Scientist: Our target is a DNA-binding transcriptional regulator of the ArsR family, from Pseudomonadota.

Its sequence is: MSFDAQRSLTGRQVDEAAGMFSALADPQRLRLLILLAGREASVTELAEAQGEKLSTVSVRLKVLHAARLVGRRREGKSILYHLADDHVLALVASAVEHACENH

The starting design, a 75-residue minibinder, is: SRIEFLLQVVRDRGELVNELIRKGERSRYDQVKENLRNLKRVLERHAERSRSPEAIRLAKQAIRRVEELIEMLEQ

Where does it sit on the target?

Colleague: The site includes the target's helical residues A37 and G38, the adjoining loop at R39 and E40, and strand residues R73, E75, L80 and H82. It also takes in a target helix running from acidic D86 past nonpolar L89, A90, V92, A93 and V96. The binder meets this surface with its first two helices. All structures and binding effects discussed here are computed predictions, not measurements.

Scientist: Can L16→Q, in the binder's first helix, be regarded as beneficial for engaging the target?

Colleague: Yes, it is predicted to be highly beneficial. Leucine rests against the target's R39. Glutamine keeps that contact and adds a hydrogen bond to the backbone of target E40, so a polar amide probably suits this loop better than a hydrocarbon does. Elsewhere, binder V32 and R41 settle against target E40 and D86, respectively. This mutant becomes the parent sequence.

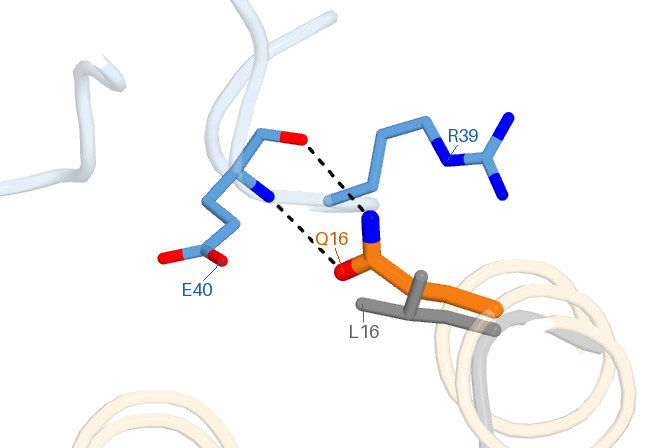
L16→Q beside target R39 and E40, with the old side chain in gray, the new one in orange and target residues in blue. Here and below, any dashes link polar atoms that lie close in one sampled model; the discussion ignores those that don't recur across predictions.

Scientist: Would Q31→T, in the binder's second helix, be a gain or a loss for binding?

Colleague: A large predicted loss. Glutamine lies against both R73 and H82 on the target's strands. Threonine still touches R73 and even hydrogen-bonds to it, but loses H82, and the packing just gained by binder V32 and R41 disappears. Its short, branched side chain probably cannot span the patch. Q31 stays.

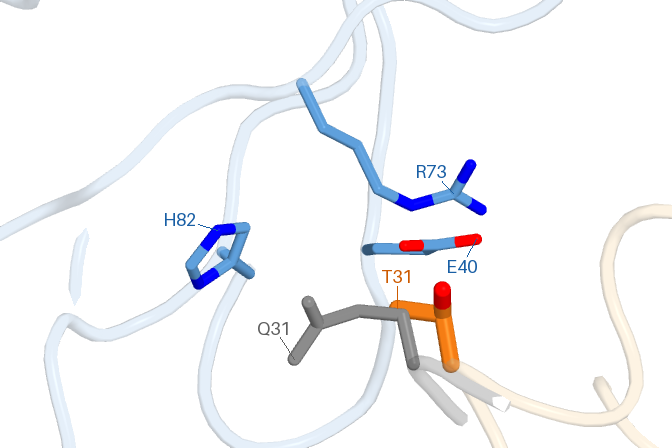
Q31→T with target E40, R73 and H82.

Scientist: How would you classify binding after R2→M, at the start of the first helix: increased, decreased or unchanged?

Colleague: Essentially unchanged in the prediction. Arginine lies along target A93, S94 and E97, with a hydrogen bond to S94 and a salt bridge to E97. Methionine touches the same residues without either polar link, which suggests those links add little overall. The parent sequence keeps R2.

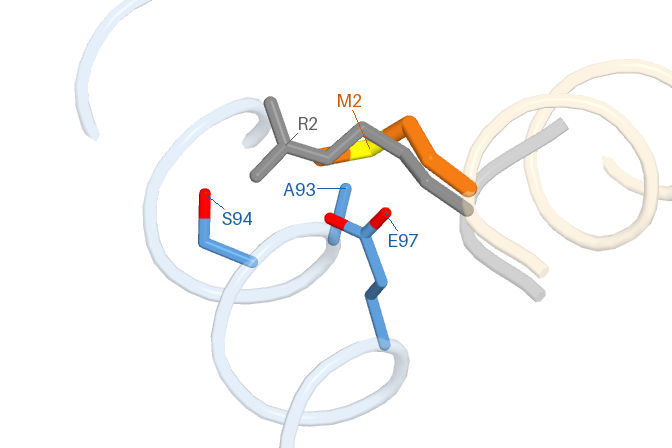
R2→M with target A93, S94 and E97.

Scientist: Can V10→T, also in the first helix, be considered beneficial?

Colleague: Yes, predicted binding improves. Neither valine nor the similarly shaped but more polar threonine makes lasting contact with the target, so the contacts do not explain why. T10 joins Q16 in the parent sequence.

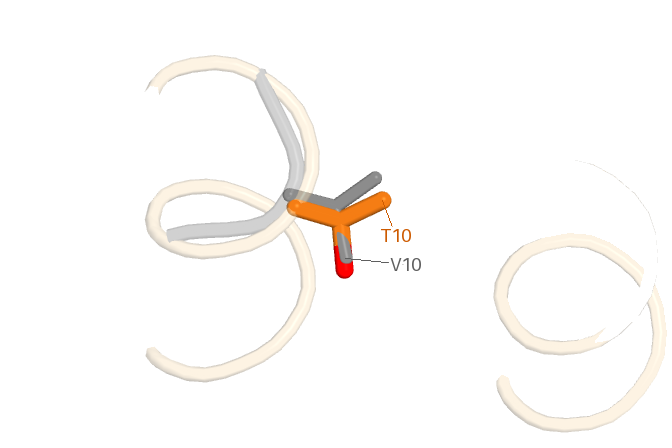
V10→T, with no target residue near enough to be drawn.

Scientist: Would R13→Q, a turn further along, be a gain or a loss?

Colleague: A predicted gain. Both residues hydrogen-bond to the backbone of target A37, rest on target G38 and form a backbone-to-backbone hydrogen bond with it. The differences appear around target E40: binder R28 trades packing there for a hydrogen bond to its backbone, while binder Q31 comes into contact and V32 withdraws. The smaller, neutral glutamine may let the binder sit more favorably on this loop. Q13 is carried forward.

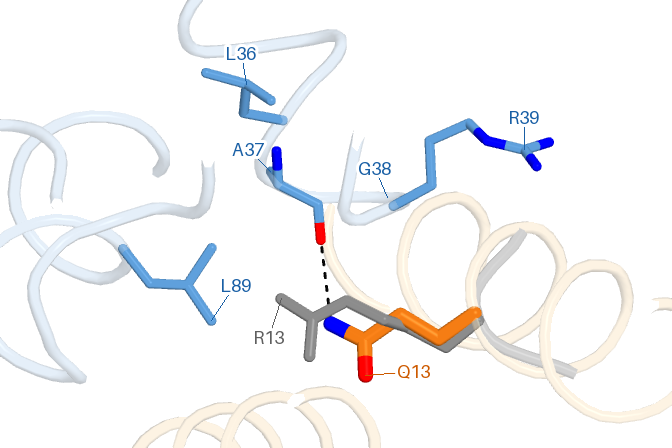
R13→Q with target L36, A37, G38, R39 and L89.

Scientist: On this new parent sequence, does R2→M leave binding increased, decreased or unchanged?

Colleague: Again about unchanged, as modelled. Methionine keeps the packing along target A93, S94 and E97 and gives up the hydrogen bond and salt bridge. The intervening substitutions do not seem to make those bonds more important, and R2 remains.

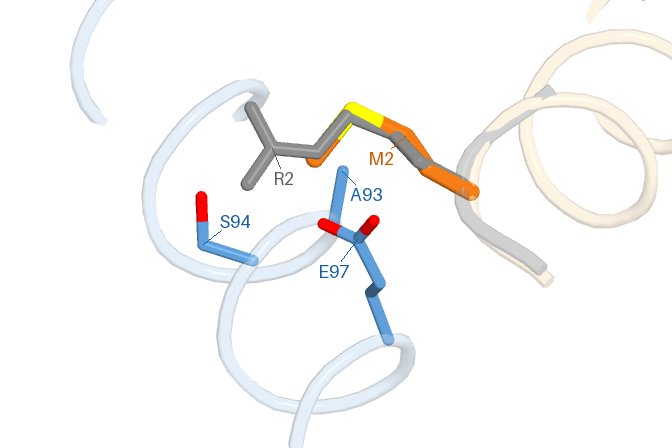
R2→M beside target A93, S94 and E97.

Scientist: Can Q13→E be regarded as beneficial?

Colleague: No, it is predicted to be detrimental. Glutamate preserves the contacts with target G38 but loses the hydrogen bond to the backbone of target A37. Arginine and glutamine side chains can both donate a hydrogen bond to a backbone carbonyl, whereas charged glutamate cannot, which probably explains the loss. Q13 stays.

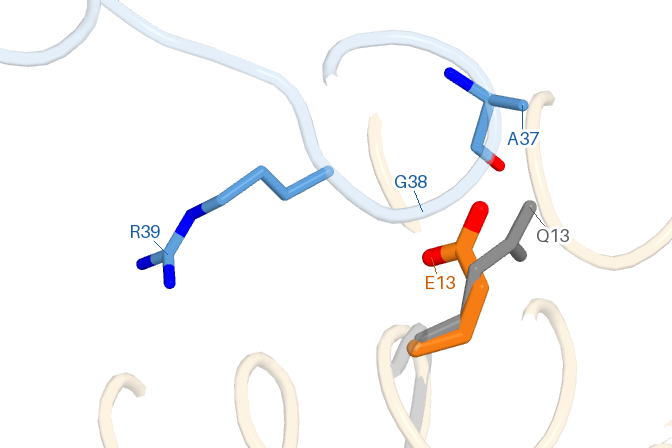
Q13→E with target A37, G38 and R39.

Scientist: Would the neighboring D12→A be a gain or a loss?

Colleague: Neither one, by the prediction. Alanine sits against target G38 as aspartate does, so that contact apparently needs no carboxylate. Binder R2 loses touch with target A93, and binder F5 with target I34, at no evident net cost. The parent sequence keeps D12.

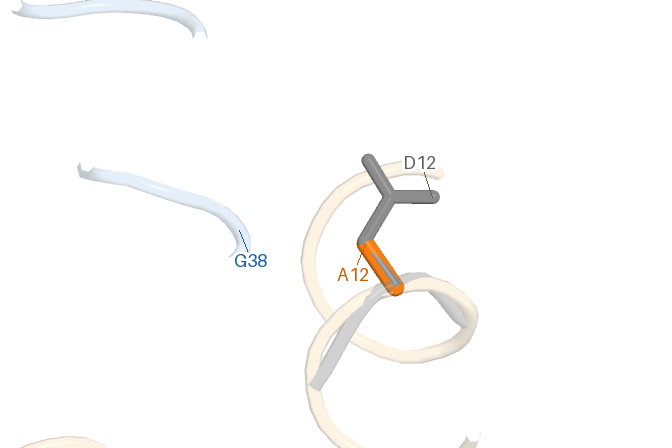
D12→A beside target G38.

Scientist: Classify the effect of N38→Q, in the binder's second helix. Is binding increased, decreased or unchanged?

Colleague: Computed binding is about unchanged. Both amides lie against target D85 and D86, where a loop leads into the helix. There seems to be room for the extra methylene, but it finds no new partner. Binder N38 is retained.

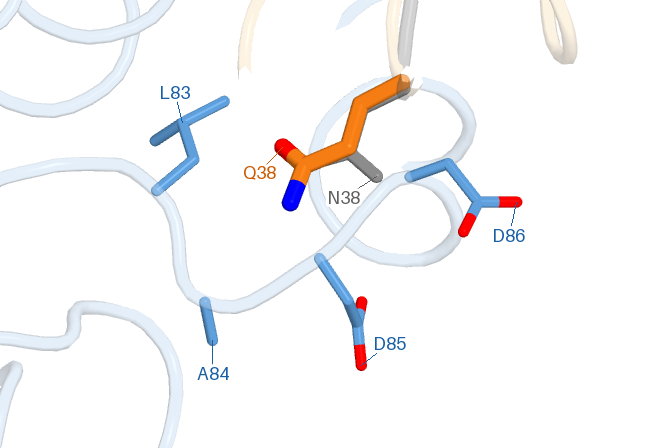
N38→Q with target L83, A84, D85 and D86.

Scientist: Is R28→K, earlier in that binder helix, beneficial for engagement?

Colleague: No, it is expected to weaken binding. Arginine forms a salt bridge with target E40, hydrogen-bonds to its backbone and leans on target L80, though it lies near the positive charge of target R73. Lysine avoids that repulsion but loses those favorable contacts, resting on target E75 instead. Since both are positive, arginine's reach and broad guanidinium group probably matter more than charge alone. R28 stays.

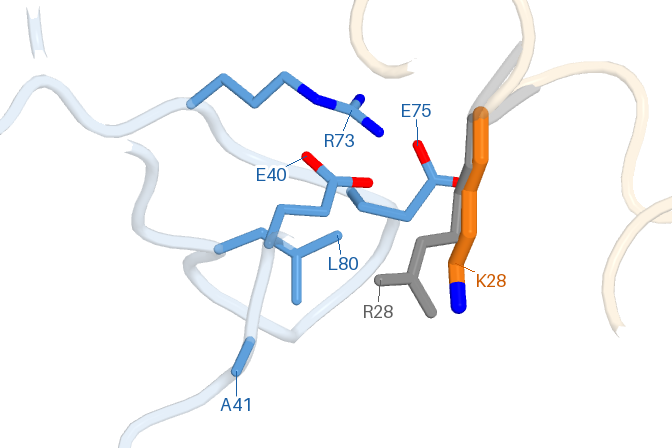
R28→K with target E40, A41, R73, E75 and L80.

Scientist: Would V42→H, further along the second helix, be a gain or a loss?

Colleague: A large loss in predicted binding. Valine nestles against target D86, L89 and A90. Histidine touches the same residues and adds a hydrogen bond to the D86 backbone, but binder R41 no longer packs against D86. A bigger, polar ring probably fits this spot poorly, in a way the new bond cannot offset. V42 is kept.

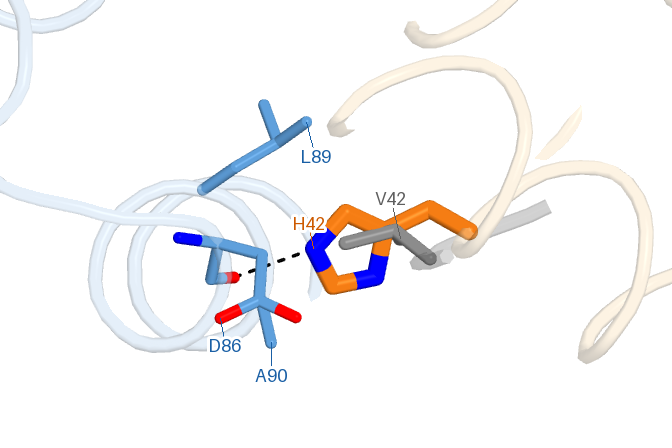
V42→H with target D86, L89 and A90.

Scientist: With R2→N, is binding increased, decreased or unchanged?

Colleague: Predicted to be roughly unchanged. Of arginine's contacts with target A93, S94 and E97, asparagine retains only a glancing touch on E97. Binder L6 now meets target A93, which may partly compensate. The substitution is not carried forward.

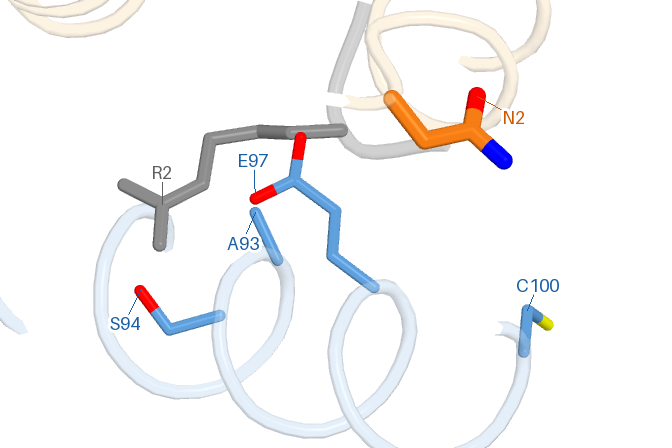
R2→N with target A93, S94, E97 and C100.

Scientist: Can V42→W be regarded as beneficial?

Colleague: No, it is strongly detrimental in the prediction. Tryptophan keeps target L89 and A90, but leaves D86 and reaches A93, while binder Q31 gains a hydrogen bond to target H82. With both histidine and the more hydrophobic tryptophan faring badly, bulk is the likely problem: a ring may disturb the close fit between the helices. V42 stays.

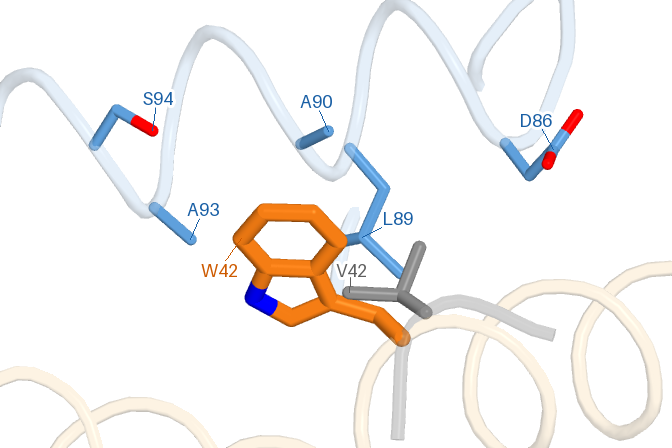
V42→W with target D86, L89, A90, A93 and S94.

Scientist: Would S27→Q, near the start of the second helix, be a gain or a loss?

Colleague: Neither one, as modelled. Serine hydrogen-bonds to target E75, while glutamine simply rests against it. A hydrogen bond that competes with water often gives little net benefit, which may be the case here. The parent sequence keeps S27.

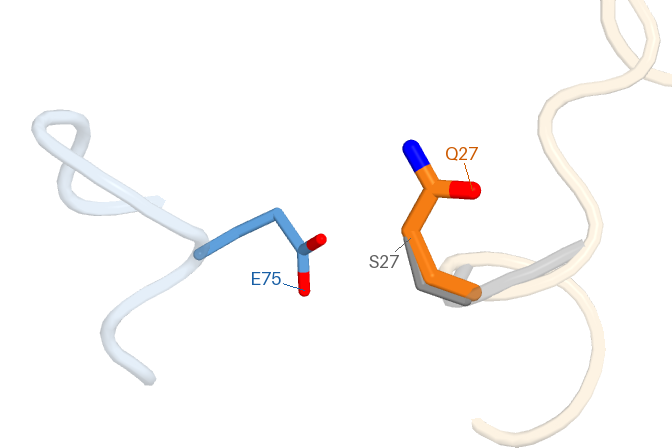
S27→Q beside target E75.

Scientist: How would you classify binding with R41→N, in the same helix: increased, decreased or unchanged?

Colleague: About unchanged in the computed comparison. Asparagine stays in contact with target D86 but gives up arginine's salt bridge. Binder R45 also pairs with D86 in the parent sequence, which may make this bridge dispensable. R41 remains.

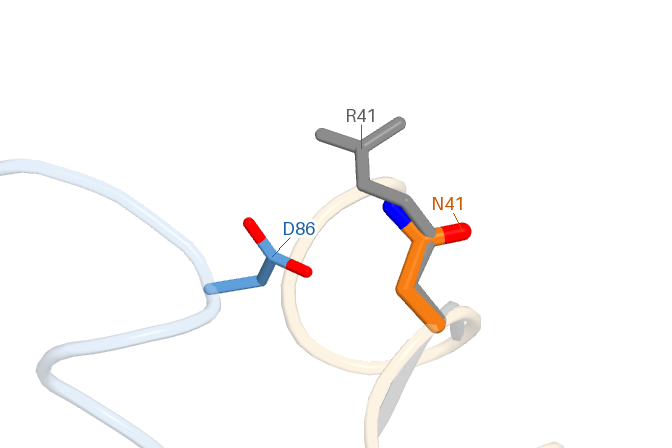
R41→N beside target D86.

Scientist: Can R2→A be considered beneficial for engaging the target?

Colleague: No, it is predicted to be inconsequential. Alanine touches only target E97, losing A93, S94 and the polar links. Meanwhile binder L6 meets target L89 and A93, and binder R28 adds packing against target E40. As with methionine and asparagine, the interface seems to absorb the change. The parent sequence stands.

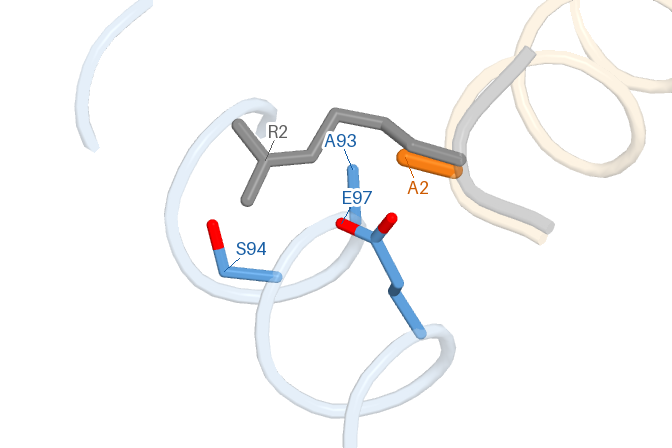
R2→A with target A93, S94 and E97.

Scientist: Which design ranks best overall?

Colleague: The mutant combining V10→T, R13→Q and L16→Q. Its predicted binding is far better than the starting design's, and its interface is modelled with confidence.

Its sequence is: SRIEFLLQVTRDQGEQVNELIRKGERSRYDQVKENLRNLKRVLERHAERSRSPEAIRLAKQAIRRVEELIEMLEQ

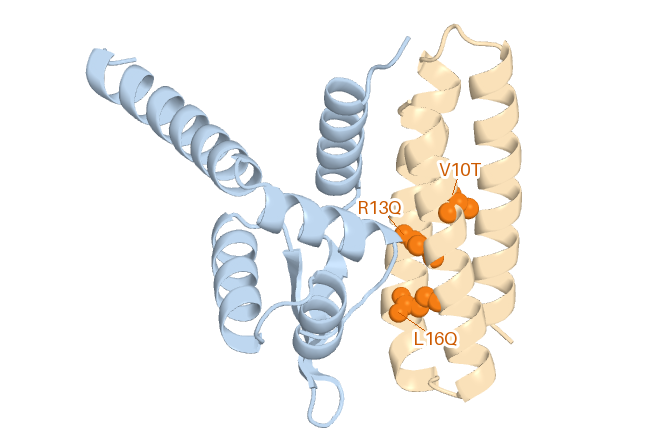
The whole final complex, with the target in pale blue, the binder in pale orange and the side chains that differ from the start as orange spheres.

Scientist: So what does this target want from a binder?

Colleague: On the binder's first helix, the predictions favor glutamines at 13 and 16, neutral side chains that hydrogen-bond to the target backbone at A37 and E40. They also favor threonine over valine at 10, for no reason visible in the contacts. On the second helix, they favor arginine at 28 to engage target E40 and L80, glutamine at 31 to span target R73 and H82, and a compact, nonpolar valine at 42 against target L89 and A90.

Binder F5, V9 and L39 supply further nonpolar packing, and binder E19 and R45 pair with target R39 and D86, though no mutant tests their importance. Binder positions 2, 12, 27, 38 and 41 tolerate the single substitutions tried, even some that remove a salt bridge or hydrogen bond.

In the binder, the predictions argue most strongly against bulky rings at 42, threonine at 31 and leucine at 16, and also against lysine at 28 and either charged residue tried at 13. An added hydrogen bond does not guarantee better predicted binding, particularly when the surrounding packing suffers.